# Antibody Fv substitutions at a bacterial TTHB210-like domain

A loop glutamate, met by both antibody chains, marked the modelled binding site on the target, a bacterial TTHB210-like domain-containing protein.

Target sequence: MSSRSFLTAAAAALALGLGAPAAQAAGASALKAPPAAPYKAVSSLVKLPDFIPGLGQLFVDPATLPAGPFLGYDHDGRLVNTTYMIPLALMKPDMHLNDLKVPAGAKVDHVDIMYNAGHPGVEEPHIHIVLWNVPAAQESRVAK

Starting Fv: VH: QVQLQESGPGLVKPSQTLSLTCSFSGFSDSKSTNGQGWIRQPSGKGLEWLAYIDDDDDKFYNPSLKSRLTISKDTSKNQVSLKITSVTAADTAVYFCARNKYFRLKYWGQGTLVTVSS VL: DIQMTQSTSSLSASVGDRVTITCRASQRTLFLLAWYQQKPGKAVKLLIYYLKVKSSGVPSRFSGSGSGTDYTLTISSLQQEDFATYFCQQGTIYTTTFGQGTKLEIK

In silico complex, binder last:
Amino acid sequence: MSSRSFLTAAAAALALGLGAPAAQAAGASALKAPPAAPYKAVSSLVKLPDFIPGLGQLFVDPATLPAGPFLGYDHDGRLVNTTYMIPLALMKPDMHLNDLKVPAGAKVDHVDIMYNAGHPGVEEPHIHIVLWNVPAAQESRVAK
Amino acid sequence: QVQLQESGPGLVKPSQTLSLTCSFSGFSDSKSTNGQGWIRQPSGKGLEWLAYIDDDDDKFYNPSLKSRLTISKDTSKNQVSLKITSVTAADTAVYFCARNKYFRLKYWGQGTLVTVSS
Amino acid sequence: DIQMTQSTSSLSASVGDRVTITCRASQRTLFLLAWYQQKPGKAVKLLIYYLKVKSSGVPSRFSGSGSGTDYTLTISSLQQEDFATYFCQQGTIYTTTFGQGTKLEIK
């Protein structure tokens, strides 16, 4: 009876698991939906449609609400925008919001800033900062 | 004049189910990000978030305790309840209910002490 | 989830002192940081939310600040009623974590 037989069995199971490395695929790219944990679909957290015209299918890490980032995907599951939601209550003198990031492998093509008086999920007045990860001509991929 | 008041059994024996009730009044906001939750504090220790139920009846639990927790709401009685199954001495704490305003816990009760002891 | 650490468990101070209480996050929280005051047998009081926004009715001597992963609550001139335990908190109604607390005691 080998003292290492459990480790040997675990190594064989891990080798078979590596044949389908879902963690590697999910962790390597948030450019395709669904993003890896801890992101969850916004529609699973609040009563909103899964696809939001103008932003796409939204995912967020619940621990970052209300700020986000919210990752927006088109109907083909490709990342098109990264959105931050900034409550007006924090807009005080000397307020700085630095280093707003996008997923690894994405870039910021252009930025839209718009006011929202409140909606399901972020019901206090806030600003959307939409970091588009695609050129403006491709925003139509989430227009629906 | 938002008011929250906890009530509980004071003493519970190990392995039993702890039941807590929060009575509430004085708020008129009915938004999807508003609701009521439970936080506990063991003696001389920090605060531990337990569970939350929003005004749309969606429920959220501390993952480390989820299998033992049940939160519910009775709107006809203006009450939110928490049950914790299979209690041990580690569940001895002051239990608070709280209500958020948007993304902050604005309103709290005074807390109720629950002791788990044979 | 983001872990919150208050490395100082207690502080001693006198009325009139400037007091700073610190909190460190395991990763950057952007603006999702709140401070609470706790006194025995009383409801917990929200002091500061969104990093530096004062809750209604909070005296002007209380202020919040921070950058990166380091956050502070400052009491500019300590009053007798300010002796309490102070908690930082990160997260939302869906997930929330608290620091361990800092008890502010009279000298």

All structures and binding changes were computed, not measured in a laboratory. Numbering is sequential along each chain. Binder residues are labelled HC (heavy chain) or LC (light chain), and unlabelled residues belong to the target. Each candidate was made from the working design, initially the starting Fv, and only improvements were carried forward.

## 1. HC Y102S/LC L32G

HC Y102 in CDR-H3 lay against E123 and E124, and LC L32 in CDR-L1 against T64, L65 and P66. In this binder, the pair sharply reduced predicted binding. No reliable pose emerged. Lost packing or a glycine-loosened loop may have contributed, but neither substitution was isolated.

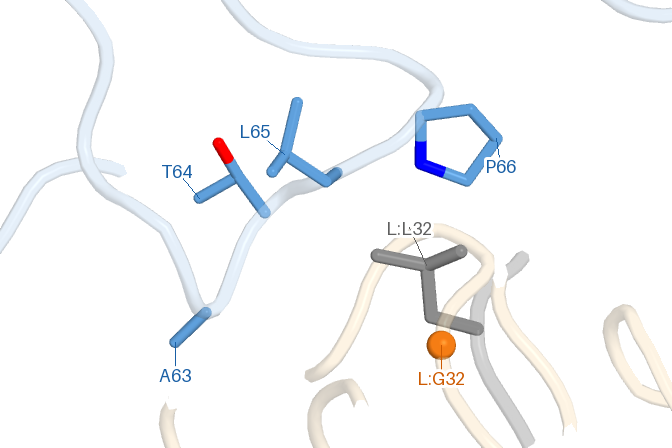
LC L32G beside T64, L65 and P66, with the old side chain gray, the new residue orange and target residues blue. These views use one predicted model apiece and draw its polar contacts as dashes; the description keeps to bonds found in a majority of the models.

## 2. HC Y102H/F103L

Here adjacent CDR-H3 aromatics were replaced: HC Y102, beside E123 and E124, and HC F103, against L65 and P66. Predicted binding was diminished. Histidine kept only E124, leucine kept L65 and P66, and LC R28 gained a salt bridge to D99. The smaller side chains may have covered the surface less fully.

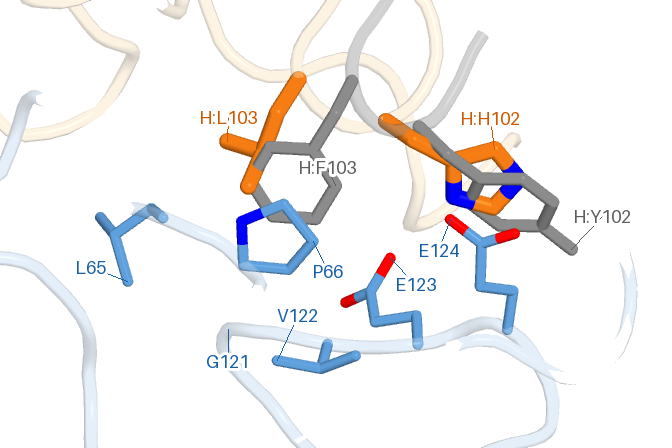
HC Y102H/F103L with L65, P66, E123 and E124.

## 3. LC F31I/Y50F

LC F31 in CDR-L1 contacted P66, A67, I86, P87 and L90. LC Y50 in CDR-L2 touched P87, A89 and L90 and hydrogen-bonded to E124. Against the working design, this variant's modelled binding was judged far worse. Its placement was uncertain. Isoleucine removed a ring from a hydrophobic patch and phenylalanine removed the hydrogen-bonding hydroxyl, so either could have been responsible.

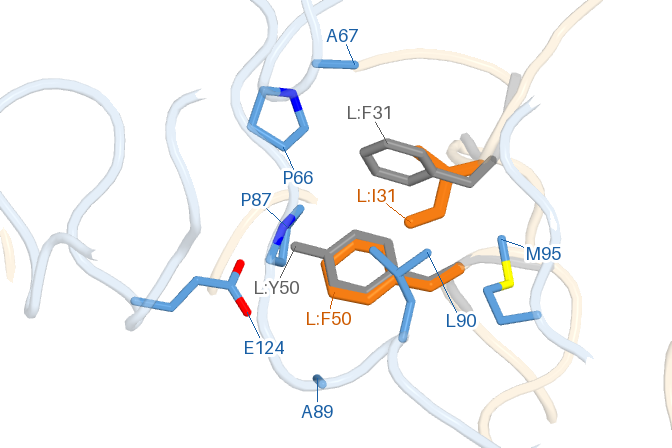
LC F31I/Y50F laid onto the earlier pose, near P66, P87, L90 and E124.

## 4. LC Y50Q

Glutamine replaced the tyrosine that spanned P87, A89, L90 and E124. This substitution alone greatly reduced predicted binding, leaving no dependable pose. Glutamine can form hydrogen bonds but has no ring, suggesting that polarity alone was insufficient beside these nonpolar residues.

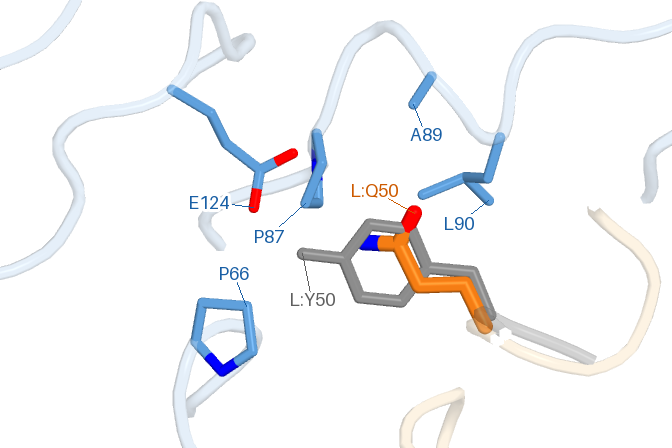
LC Y50Q laid onto the earlier pose, near P87, L90 and E124.

## 5. HC Y102S/LC F31L

This candidate shortened HC Y102, beside E123 and E124, and replaced LC F31, on the patch around I86. Computed binding was severely diminished, and new contacts could not be assigned. Leucine is hydrophobic but may fit the patch less well than a flat ring, although its effect was inseparable from the serine's.

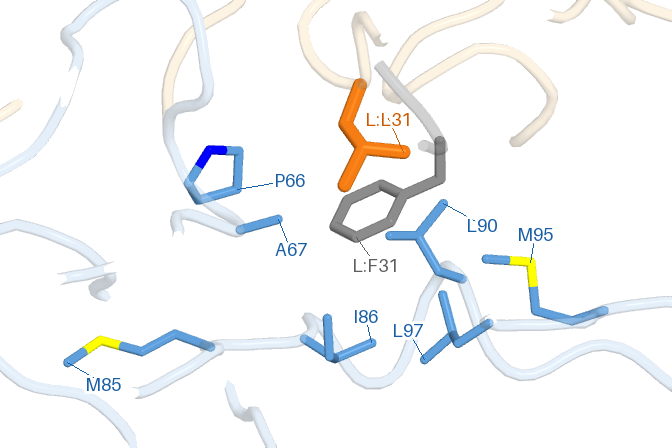
LC F31L among P66, A67, I86 and L90.

## 6. HC D58E/LC Y50R

HC D58 in CDR-H2 only grazed L45 and K47, whereas LC Y50 engaged P87, A89, L90 and E124. The variant's predicted binding was judged much worse, with no trustworthy pose. Arginine could in principle pair with E124, but its flexible, charged chain may have suited the hydrophobic neighbours poorly. The HC substitution's share was unknown.

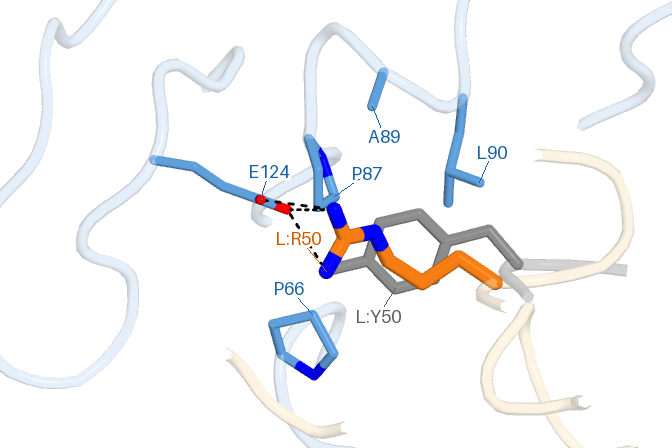
LC Y50R with P87, A89, L90 and E124.

## 7. HC R104F/LC F31L

HC R104 in CDR-H3 formed a salt bridge with E124, and LC F31 covered the patch around I86. Together, the substitutions strongly reduced expected binding. The complex could not be placed reliably. Phenylalanine cannot balance a carboxylate's charge, a plausible cost alongside the loss of the LC ring.

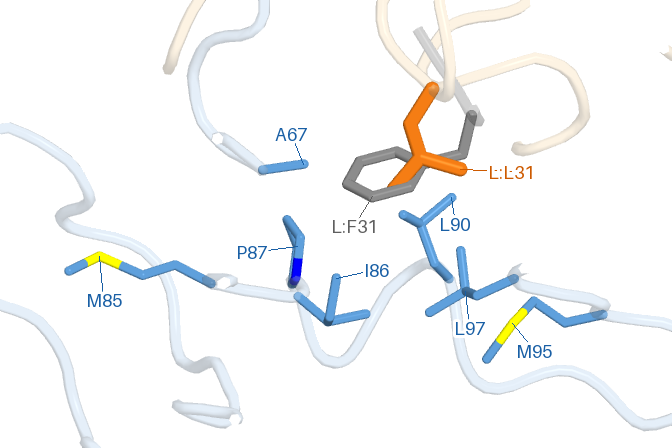
LC F31L with A67, I86, P87 and L90.

## 8. LC Y50I/T95D

Here isoleucine replaced LC Y50, the partner of P87, A89, L90 and E124, and aspartate replaced LC T95 in CDR-L3, which brushed P62 and A63. Predicted binding was greatly diminished, and the pose was unresolved. Loss of the phenol, a new charge near nonpolar residues, or both may explain this.

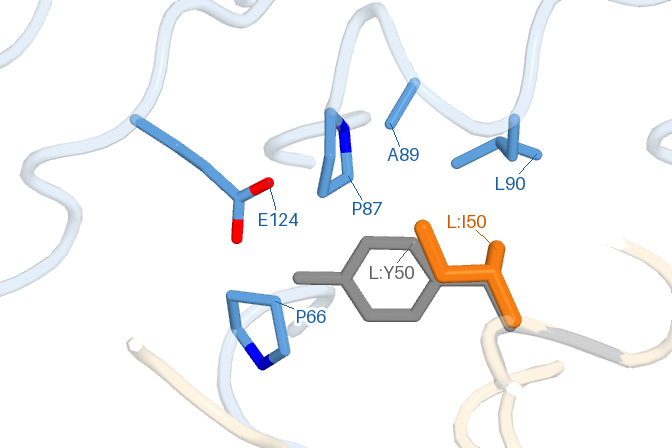
LC Y50I laid onto the earlier pose, near P87, L90 and E124.

## 9. LC L32W

Tryptophan replaced the leucine resting on T64, L65 and P66. Compared with the working design, computed binding was judged far worse. No credible arrangement was found. The bulky indole probably lacked room against this stretch of the target.

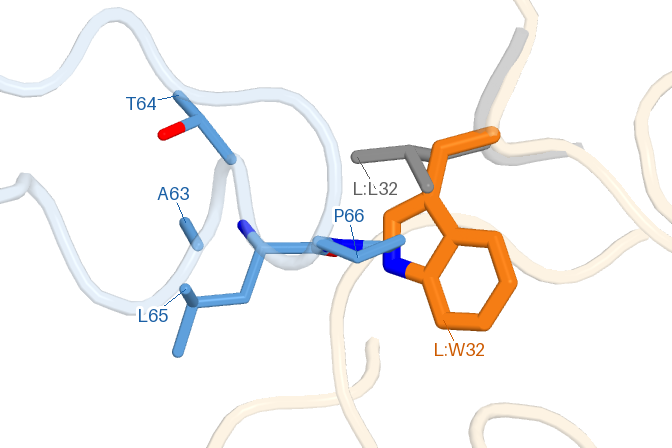
LC L32W laid onto the earlier pose, beside T64, L65 and P66.

## 10. HC Y102R/LC Y49F

HC Y102 contacted E123 and E124, while framework residue LC Y49 scarcely reached A89. In this binder, the pair reduced predicted binding. Arginine touched E124 without forming a salt bridge, and phenylalanine made no stable contact. HC S32 lost its hydrogen bonds to E123 and LC F31 lost P66, which may have outweighed a new salt bridge between LC R28 and D99.

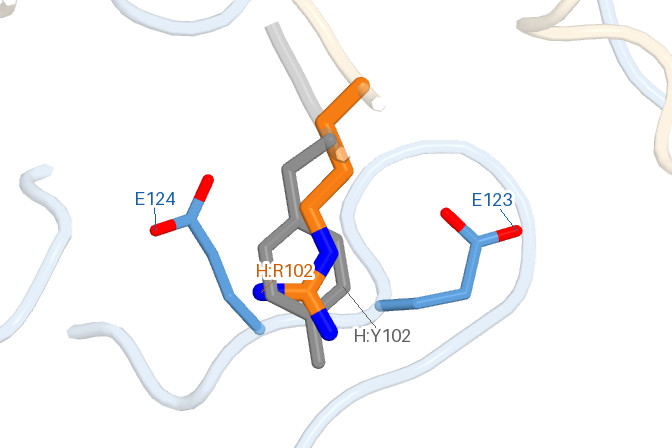
HC Y102R beside E123 and E124.

## 11. HC Y102N/LC L30V

This candidate altered HC Y102, next to E123 and E124, and LC L30 in CDR-L1, which nestled against Y84, L97 and L100. Modelled binding was diminished. The pose shifted: asparagine retained E124, valine had no steady contact, and LC V53 left L90, although LC R28 gained a salt bridge to D99. Valine may have been too short to reach its hydrophobic patch, but it was not tested alone.

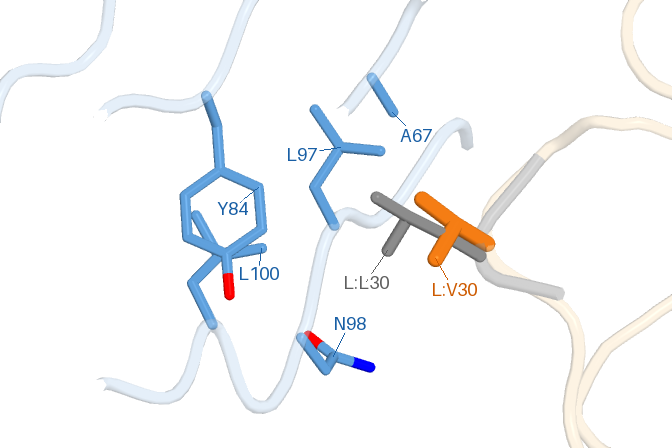
LC L30V facing Y84, L97 and L100.

## 12. LC L32S

Serine replaced the leucine lying against T64, L65 and P66. The variant's predicted binding was judged better, and it became the working design. Serine hydrogen-bonded to the backbone of T64 and L65. Even a hydrophobic stretch has polar main-chain groups, and a small hydroxyl side chain apparently satisfied them as leucine, glycine and tryptophan could not.

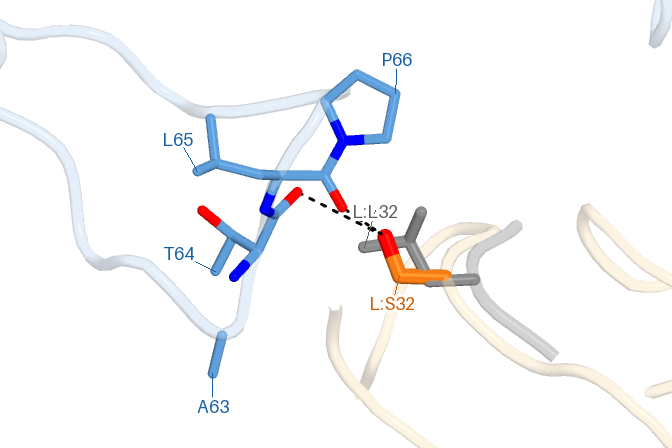
LC L32S with A63, T64, L65 and P66.

## 13. HC D55Y/D58N

In CDR-H2, HC D55 had no persistent target contact, and HC D58 skimmed L45 and K47. The pair boosted predicted binding and joined LC L32S in the working design. Tyrosine made no steady contact, asparagine only brushed L45, and HC T33 lost its contact with G121 and its backbone hydrogen bond to E123. These contacts did not explain the gain, and neither substitution could be credited alone.

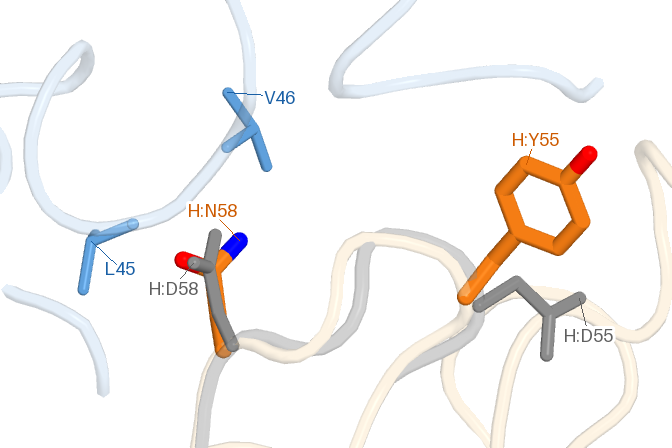
HC D55Y/D58N near L45 and V46, with the old binder laid onto the new pose.

## 14. HC F60P/LC L51R

Here the substitutions fell on HC F60 in CDR-H2, which leaned on L45, and LC L51 in CDR-L2, which had no regular target contact. Expected binding was sharply diminished, with no reliable pose. Proline may have cost the L45 packing or distorted the backbone, and arginine may have disturbed neighbouring LC Y50.

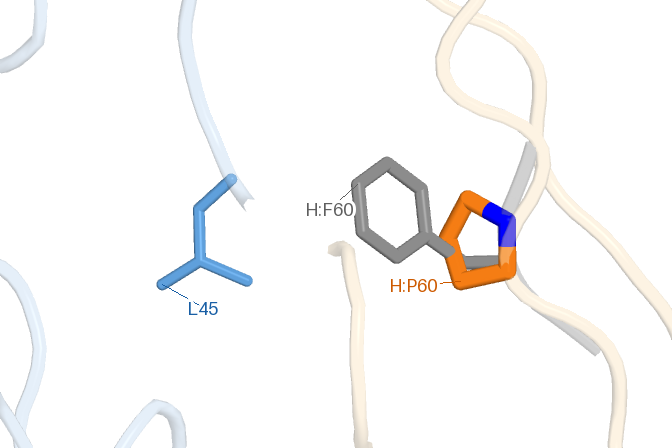
HC F60P laid onto the earlier pose, beside L45.

## 15. HC Y102S/LC I93W

HC Y102 lay against E123 and E124, while LC I93 in CDR-L3 had no stable target contact. Computed binding was judged roughly equivalent, and the working design was retained. Serine hydrogen-bonded to E124, tryptophan found no steady partner, and LC T95 lost contact with A63. The new bond may have offset the lost packing. This suggested that the accompanying substitutions drove the losses in candidates 1 and 5, although the background had since changed.

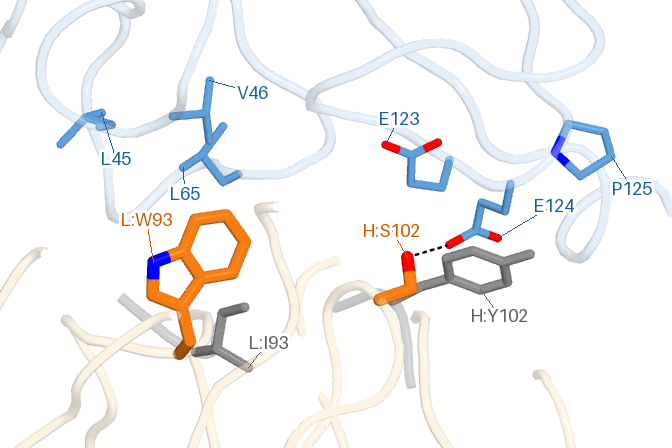
HC Y102S/LC I93W with L45, L65, E123 and E124.

## 16. HC Y102H/F103K

HC Y102 adjoined E123 and E124, and HC F103 now covered L65, P66 and V122. The pair greatly reduced predicted binding. Histidine kept E124, lysine touched only G121, and LC T95 traded packing on A63 for a hydrogen bond to its backbone. The milder loss with leucine in candidate 2, on an earlier background, suggested that HC position 103 favored a nonpolar side chain.

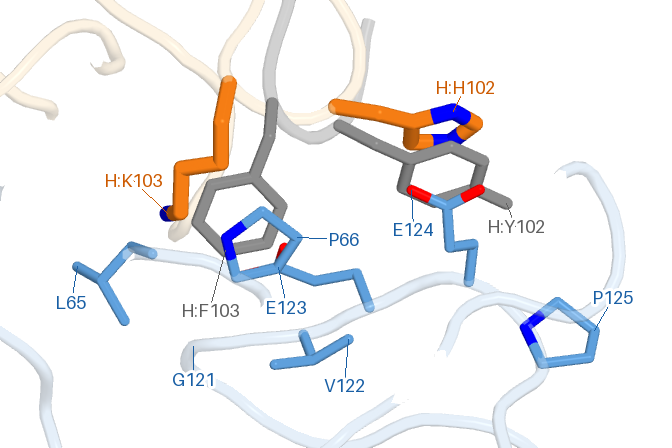
HC Y102H/F103K with L65, P66, G121, V122 and E124.

## Final design and target preferences

Candidate 13, carrying LC L32S and HC D55Y/D58N, was the best design. It was predicted to bind better than the starting Fv, with moderate confidence in its interface. In the final model, LC S32 retained the hydrogen bond to the L65 backbone.

Final Fv: VH: QVQLQESGPGLVKPSQTLSLTCSFSGFSDSKSTNGQGWIRQPSGKGLEWLAYIDYDDNKFYNPSLKSRLTISKDTSKNQVSLKITSVTAADTAVYFCARNKYFRLKYWGQGTLVTVSS VL: DIQMTQSTSSLSASVGDRVTITCRASQRTLFSLAWYQQKPGKAVKLLIYYLKVKSSGVPSRFSGSGSGTDYTLTISSLQQEDFATYFCQQGTIYTTTFGQGTKLEIK

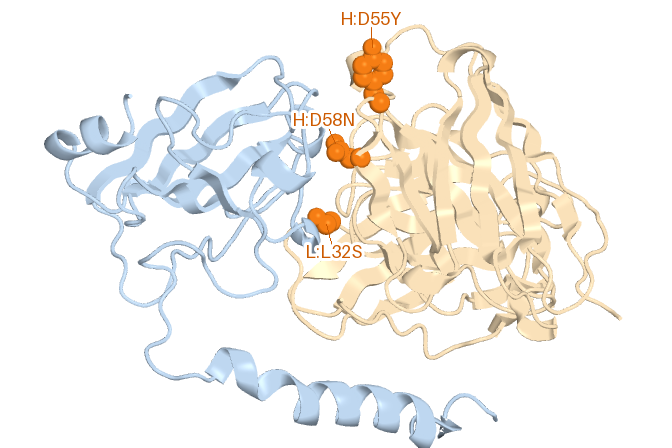
The final complex, with the target pale blue, the binder pale orange and substituted side chains as orange spheres.

The predictions favored aromatic coverage of the target's hydrophobic surface, combined with well-placed polar groups. The clearest preferences were tyrosine at LC 50, packing against P87 and L90 while hydrogen-bonding to E124, and serine at LC 32, reaching the L65 backbone.

Paired substitutions gave less direct support for phenylalanine at LC 31, HC 103 and HC 60, leucine at LC 30 against Y84 and L100, and arginine at HC 104 opposite E124. HC 102 accommodated tyrosine or, in one combination, serine. Replacing the aspartates at HC 55 and HC 58 together with tyrosine and asparagine was favored for unexplained reasons.

The predictions argued against bulk at LC 32 and loss of the phenol at LC 50, and more tentatively against aliphatic residues at LC 31 and charge at HC 103.